# Minibinder design against the ferric uptake regulator

The target was the ferric uptake regulator (Fur family).

Target sequence: MATQPLGPAEVTALRLRERGERVTPARLAVVEVLAGTAEHLSAEQIGERAEQLRPGIHRATVYRALDALGEFGLVTHVHLGRAGTTYHLAGELAPRHLHLRCSECGTVLDAPGDTLEQTRRKLQRDLGFRLAPEQVALVGVCADCAD

Starting binder: DEVRAYIARRNLKIVIVEDDGVLIYFKNGDIVFIDRKGDISADFADDDGEFSDDDFEATGLSKDELRRIARDFLNQ

The predicted pose of the binder on its target:
């Protein structure tokens, strides 16, 4: 039988077991949902898709799973201001990204995670402030709207 | 206001307003979500069971109190 690469749900299960944590169907379903899309999903969207994969997973259970996965560094969230919170894979499951939101059309763009690296270092050096740029979106105007 | 003071006395940790409902975290680790229709979803810290009236008494708030809290936050 040929060896295959581990998928995100399998990696998640291994990391949870290594830490002595429960491997629950909700935690695996949430990772599968997020791994199956490049979109940043709200908890509502995650809940809808997770229930399709595993009937019986309810909205509060999705929040529990997201909290646990976030605590282990496998999922992170982005606060889009009044647009709400969205989630995506993090750590070894996905590379970090900087998120940009156009104030004119609402489009969300991803930029390399190190785009603000010099700013991060300056804030740490000058203020002791530990910037978490992956948890918020920077607001600006996209090229299409700036024409 | 009186609803927020009542929540504090009922051992709530945080209330988050979502587009489609209200999410409540209890200090004991319980999580409750109330959608705009008033449907309640719960995940208790020590099990994965469905929400029931008996389980809800353990959180210190009735289903009707939670629905009232959700309506108040959604109308702000």
């Amino acid at each position: 039988m040929a060896t295959q690469p581990l998928g995100p749900a399998e990696v998640t299960a291994l990391r949870l077991r290594e830490r002595g944590e429960r491997v629950t169907p909700a935690r695996l379903a949430v990772v599968e949902v997020l791994a199956g899309t490049a979109e940043h999903l709200s908890a509502e969207q995650i809940g809808e898709r997770a229930e399709q994969l595993r009937p019986g997973i309810h909205r509060a259970t999705v929040y529990r799973a997201l909290d646990a996965l976030g605590e282990f560094g496998l999922v992170t969230h982005v606060h889009l201001g009044r647009a709400g919170t969205t989630y995506h894979l993090a750590g070894e499951l996905a590379p970090r990204h900087l998120h940009l939101r156009c104030s004119e059309c609402g489009t969300v763009l991803d930029a390399p995670g190190d785009t603000l690296e010099q700013t991060r270092r300056k804030l740490q050096r000058d203020l002791g402030f530990r910037l978490a740029p992956e948890q918020v979106a920077l607001v600006g105007v996209c090229a299409d709207c700036a024409d | 206001d009186e609803v927020r003071a009542y929540i504090a006395r009922r051992n709530l940790k945080i209330v988050i307003v979502e587009d489609d409902g209200v999410l409540i975290y209890f200090k004991n680790g319980d999580i409750v979500f109330i959608d705009r229709k008033g449907d309640i979803s719960a995940d208790f810290a020590d099990d994965d069971g469905e929400f029931s009236d008996d389980d809800f008494e353990a959180t210190g708030l009735s289903k009707d109190e939670l629905r009232r809290i959700a309506r108040d936050f959604l109308n702000q």

All structures and effects on binding here were computed predictions, not measurements.

## Round 1

L12→I, S41→N, A45→V and D48→P vs. the current lead, the starting binder: predicted weaker. On the binder's fourth strand, N41 kept the serine's hydrogen bonds to the backbone of target R59 and A60, and also rested against H58 and R59. Binder loop positions 12 and 45 made little or no contact before or after. Proline removed the salt bridge from binder D48 to target R22, a plausible cause of the decline.

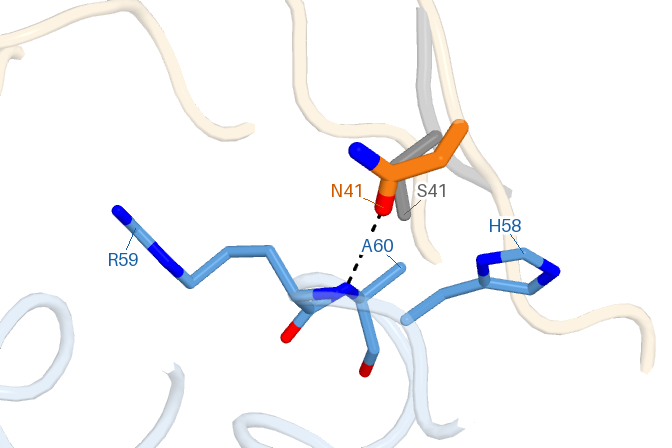
S41→N beside target H58, R59 and A60, with the old side chain gray, the new one orange and target residues blue. Here and below, any dashes link polar atoms that lie close in one sampled model; the text counts only contacts that most of the models share.

## Round 2

Next came D20→E, F33→W, S41→R and D48→E. Predicted call: greatly reduced binding. The variant could not be placed reliably on the target. In the lead, binder loop residue D20 formed a salt bridge with target R59, and F33, on the third strand, lay against R59 and Y63. Larger side chains may have crowded this patch, and R41 may have been repelled by target R59.

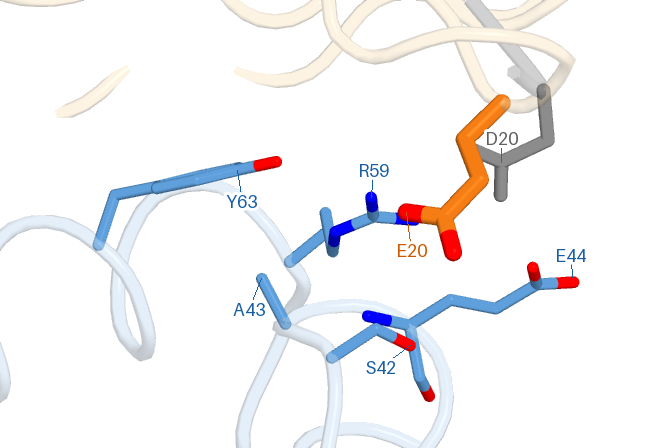
D20→E near target E44, R59 and Y63, overlaid on the lead's pose.

## Round 3

With F26→Y, S41→N and D47→L introduced, the binder's predicted affinity fell sharply. No dependable binding mode emerged. Neither binder F26, on the second strand, nor D47, in a loop, had steadily touched the target, and N41 had been accommodated in round 1. The contacts did not explain this loss.

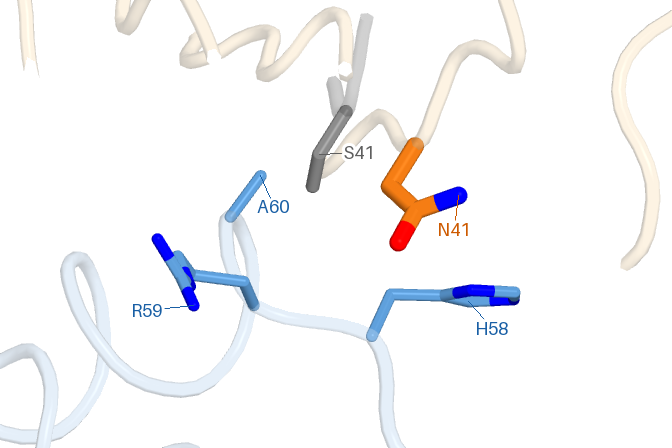
S41→N with target H58, R59 and A60.

## Round 4

The binder bearing E18→D, I31→L and A45→L was predicted to stick far worse than the current lead. Its position on the target was uncertain. Binder E18, on the first strand, had hydrogen-bonded to target Y63, while I31, on the third, sat against A60, Y63 and R64. Aspartate has a shorter reach, and leucine branches differently and favors strands less than isoleucine, so either could have loosened the fit.

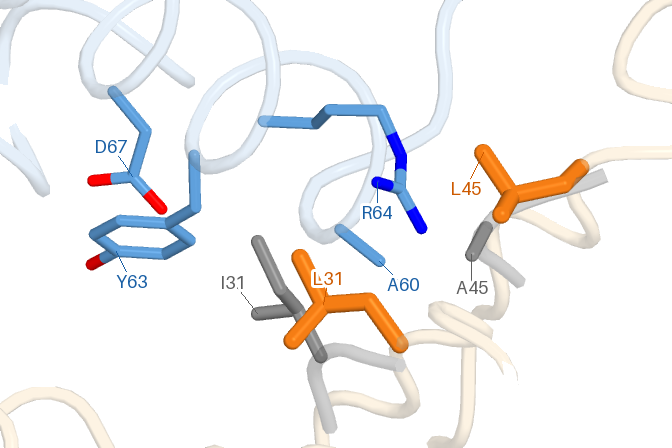
I31→L and A45→L with target A60, Y63, R64 and D67.

## Round 5

Against the target, the E18→Q, L23→Y, G29→N, F33→I variant performed far worse than the current lead in prediction. It found no convincing placement. Binder E18, F33 and second-strand L23 had all touched target Y63, so much of the surface around that ring changed at once, probably spoiling the fit. Binder G29, whose backbone hydrogen-bonded to target R64, also acquired a side chain.

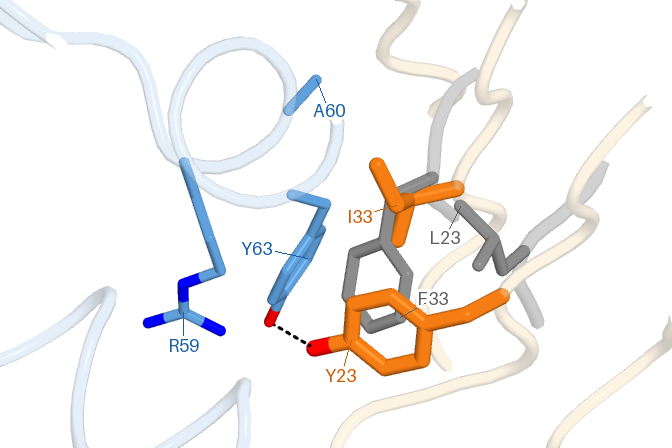
F33→I and L23→Y with target R59, A60 and Y63.

## Round 6

For predicted binding, E18→R, F33→D, A45→S and E50→N together were highly detrimental. The complex was too uncertain to show new contacts. Binder loop positions 45 and 50 had contributed little, whereas E18 and F33 both met target Y63. Replacing F33 with a small charged group was a likely problem, since aspartate offers little nonpolar surface to a tyrosine ring.

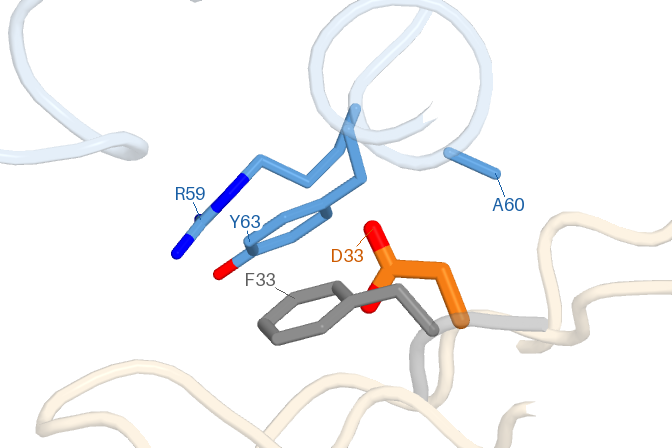
F33→D near target R59, A60 and Y63, superimposed on the lead's pose.

## Round 7

N28→S, S41→N and E50→D vs. the current lead: weaker in the prediction. Binder N41 again held the backbone of target R59 and A60 and leaned on H58. Binder loop positions 28 and 50 had no lasting target contact in either form, leaving no evident reason for the drop.

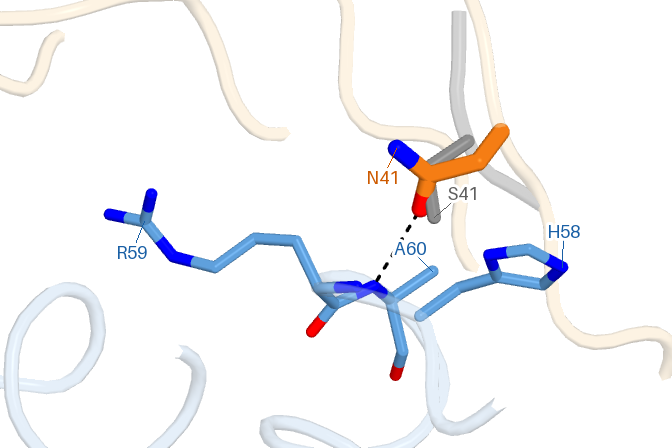
S41→N alongside target H58, R59 and A60.

## Round 8

This round tested D20→R, L23→F and D43→S. Predicted call: much poorer binding. No reliable complex was obtained. Binder D43, on the fourth strand, had nestled against target A60, T61 and R64, hydrogen-bonding to T61 and forming both a backbone hydrogen bond and a salt bridge with R64. Serine could not supply that charge, and R20 turned the binder's partner for target R59 positive. Losing both ion pairs may have been decisive.

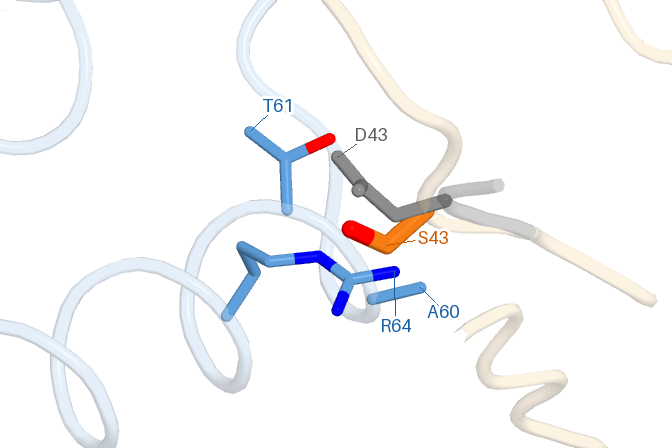
D43→S near target A60, T61 and R64, mapped onto the lead's pose.

## Round 9

With I31→L, D43→Q and F44→M introduced, modelled affinity dropped steeply. The binder's placement became doubtful. All three binder positions had bordered target R64, although loop residue F44 only grazed it. Glutamine can hydrogen-bond but is longer than aspartate and uncharged, so it probably could not stand in for D43. Leucine may also have disturbed the packing at binder position 31.

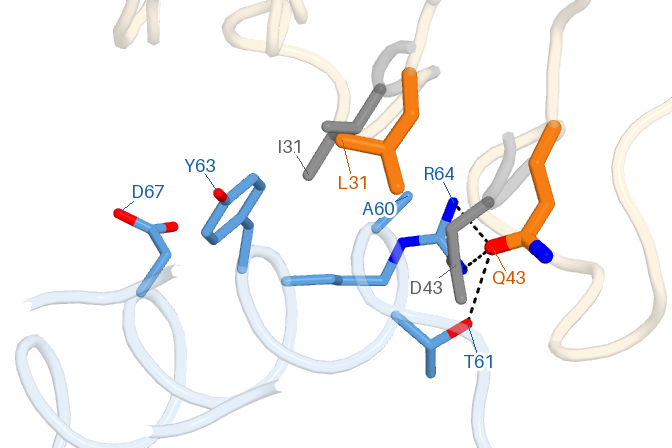
D43→Q and I31→L with target A60, T61, Y63, R64 and D67.

## Round 10

The binder bearing G29→V, F33→Y and F44→M was expected to stick much worse than the current lead. Its docking was unresolved. Glycine allows backbone angles that valine resists, so the bond from binder G29 to target R64 may have suffered. Tyrosine kept a ring at binder position 33 but added a hydroxyl that may not have fitted beside target R59 and Y63.

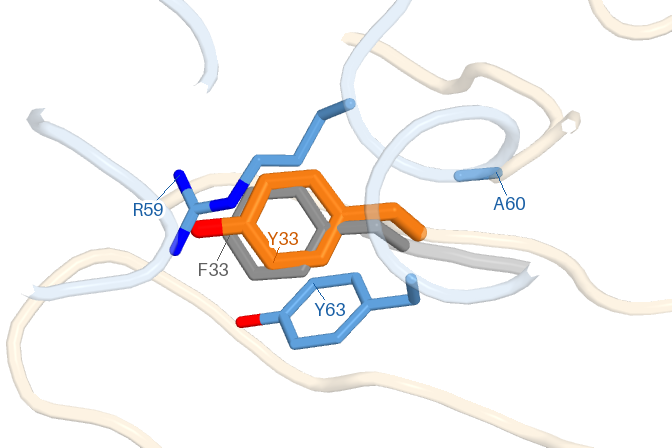
F33→Y near target R59, A60 and Y63, overlaid on the lead's pose.

## Round 11

The E18→S, D20→E, S41→D, E50→Q variant performed far below the current lead in modelled binding. No trustworthy arrangement appeared. Serine at binder position 18 was probably too short to reach target Y63, and E20 lengthened the acid facing target R59. Binder S41 had bonded to target backbone; aspartate, which cannot donate a side-chain hydrogen bond, may have been a poor replacement.

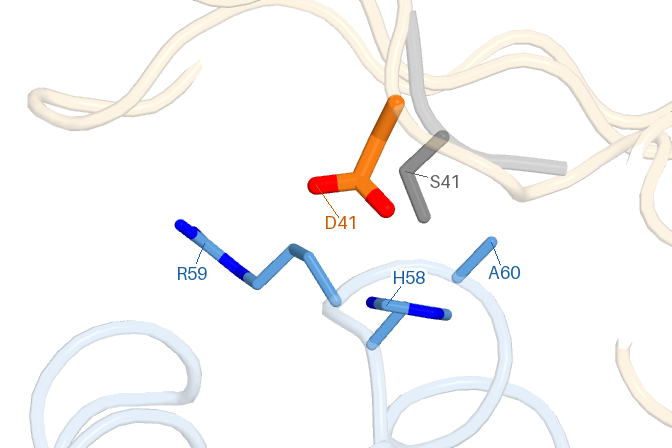
S41→D near target H58, R59 and A60, placed on the lead's pose.

## Round 12

For predicted binding, R9→S, A45→V, F51→Y and A58→T together were beneficial. Binder positions 9 and 58, in the first and second helices, made no steady target contact, and V45 only brushed target R64, as alanine had. Binder loop residue Y51 gained a faint contact with target H58, while binder S41 lost its hydrogen bond to the R59 backbone. These small shifts did not clearly account for the gain. All four substitutions were carried forward in the new lead.

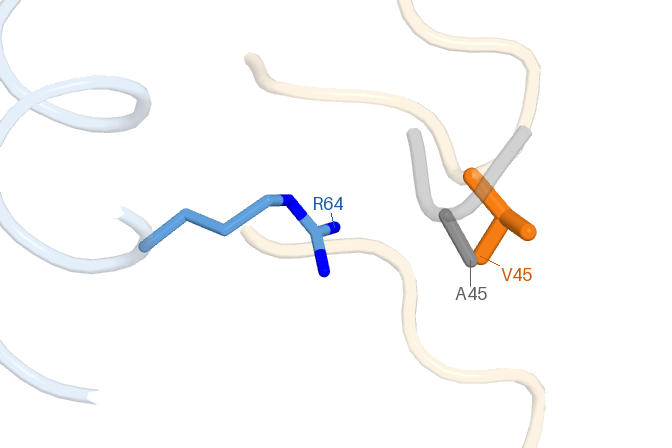
A45→V with target R64.

## Round 13

S41→N, G49→D and R71→E vs. the current lead: predicted roughly equivalent. Binder N41 restored the hydrogen bond to the backbone of target R59, and Y51 settled against target H58. Binder loop position 49 lost its light touch on H58, and position 71, in the third helix, still had no steady contact. The added contacts brought no net gain, and the lead was unchanged.

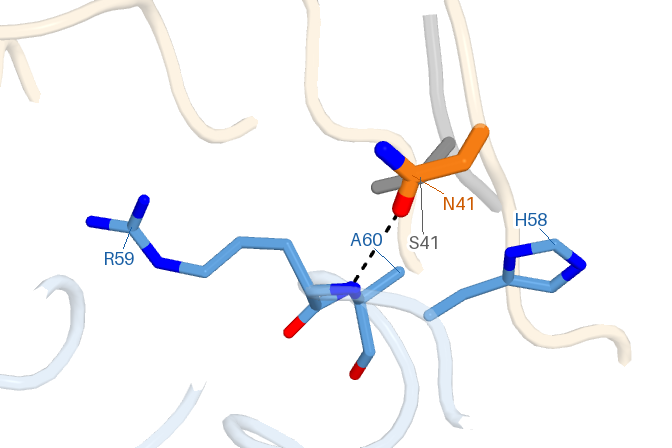
S41→N next to target H58, R59 and A60.

## Round 14

The next set was E18→D, D20→E, L23→W and D43→E. Predicted call: severely reduced binding. The variant had no well-defined position on the target. Every charge was preserved, but the binder acids facing target Y63, R59 and R64 all changed length, and a bulky tryptophan replaced the leucine beside Y63. This suggested that reach and shape mattered as well as charge.

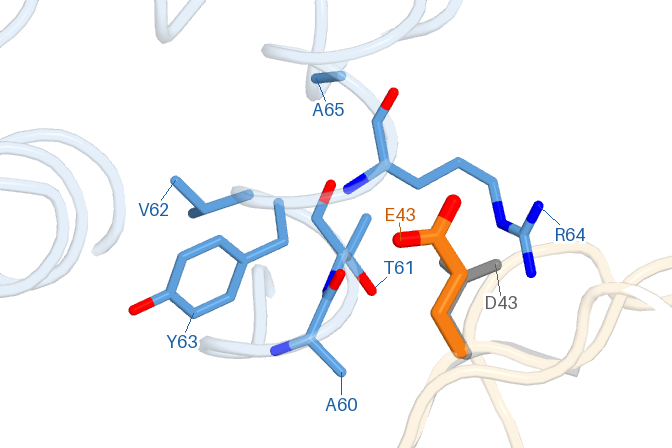
D43→E near target A60, T61 and R64, superimposed on the lead's pose.

## Round 15

With E18→K, I34→V and S41→N introduced, computed affinity rose. Binder K18 still lay against target Y63 but lost the glutamate's hydrogen bond. Binder D20 now touched and hydrogen-bonded to Y63, and no longer sat close to the like-charged target E44. Binder D19 gained a hydrogen bond to the backbone of target T85. Lysine may have helped this acidic loop settle by easing local repulsion.

Binder N41 bonded to the backbone of both target R59 and A60, while V34, on the third strand, made no steady contact. No substitution could be credited alone, and all three were kept in the new lead.

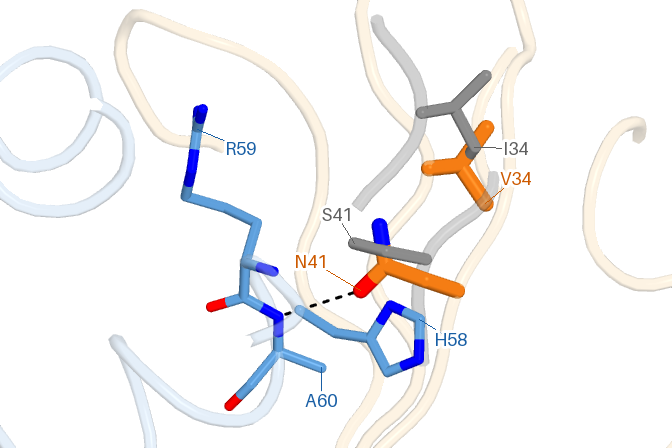
S41→N and I34→V with target H58, R59 and A60.

## Round 16

The binder bearing D19→E, D30→E, N41→D and F44→Y was predicted to stick far worse than the current lead. It could not be docked with confidence. Binder D30 and F44 had only skimmed target R64. More plausibly, the longer E19 lost the bond to target T85, or D41, lacking asparagine's amide donor, failed to hold the backbone of target R59 and A60.

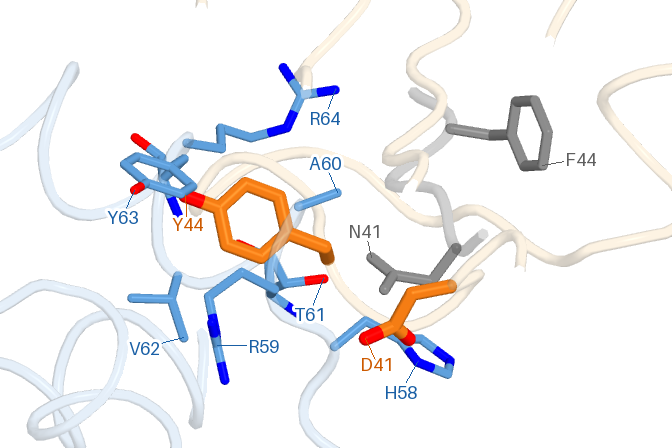
N41→D and F44→Y near target H58, R59, A60 and R64, overlaid on the lead's pose.

## The resulting design

The best design came from round 15 and carried R9→S, E18→K, I34→V, S41→N, A45→V, F51→Y and A58→T. Its interface was modelled with confidence, and its predicted binding was far better than the starting binder's.

Final binder: DEVRAYIASRNLKIVIVKDDGVLIYFKNGDIVFVDRKGDINADFVDDDGEYSDDDFETTGLSKDELRRIARDFLNQ

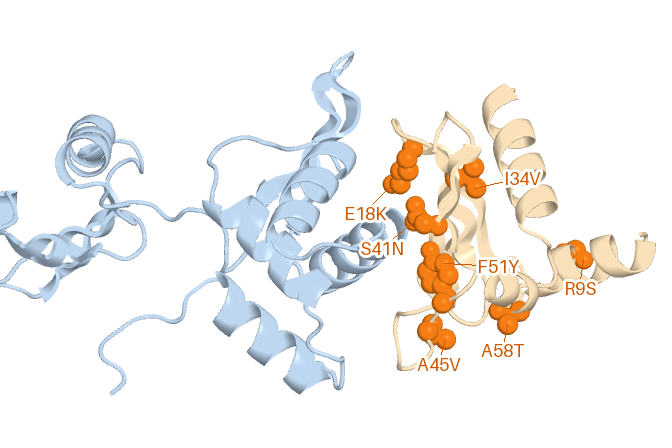
The whole final complex, with the target pale blue, the binder pale orange and side chains that differ from the start as orange spheres.

## What the predictions favored

The predictions favored a binder sheet laid against target residues 58 to 67. Short acids served the target's arginines: binder D20 paired with R59 and hydrogen-bonded to Y63, while D43 engaged T61 and R64. Nonpolar binder side chains filled the space between, with L23 and F33 against Y63, F33 also against R59 and A60, and I31 against R64. The long chain of binder K18 flanked Y63, where a direct hydrogen bond from position 18 proved dispensable.

Around this core, binder D19 bonded to the backbone of target T85, Y25 to D67, and the G29 backbone to R64. Binder Y51 rested on target H58. Binder position 41 suited a small, neutral hydrogen-bonding residue facing the backbone of target R59 and A60, though asparagine appeared in better and worse variants alike.

The predictions argued against changing the length or charge of binder D20 and D43, reshaping L23, I31 or F33, replacing G29, or putting a charge at position 41. Every variant with such a change fared far worse, but each carried several substitutions, so these cautions remained inferences.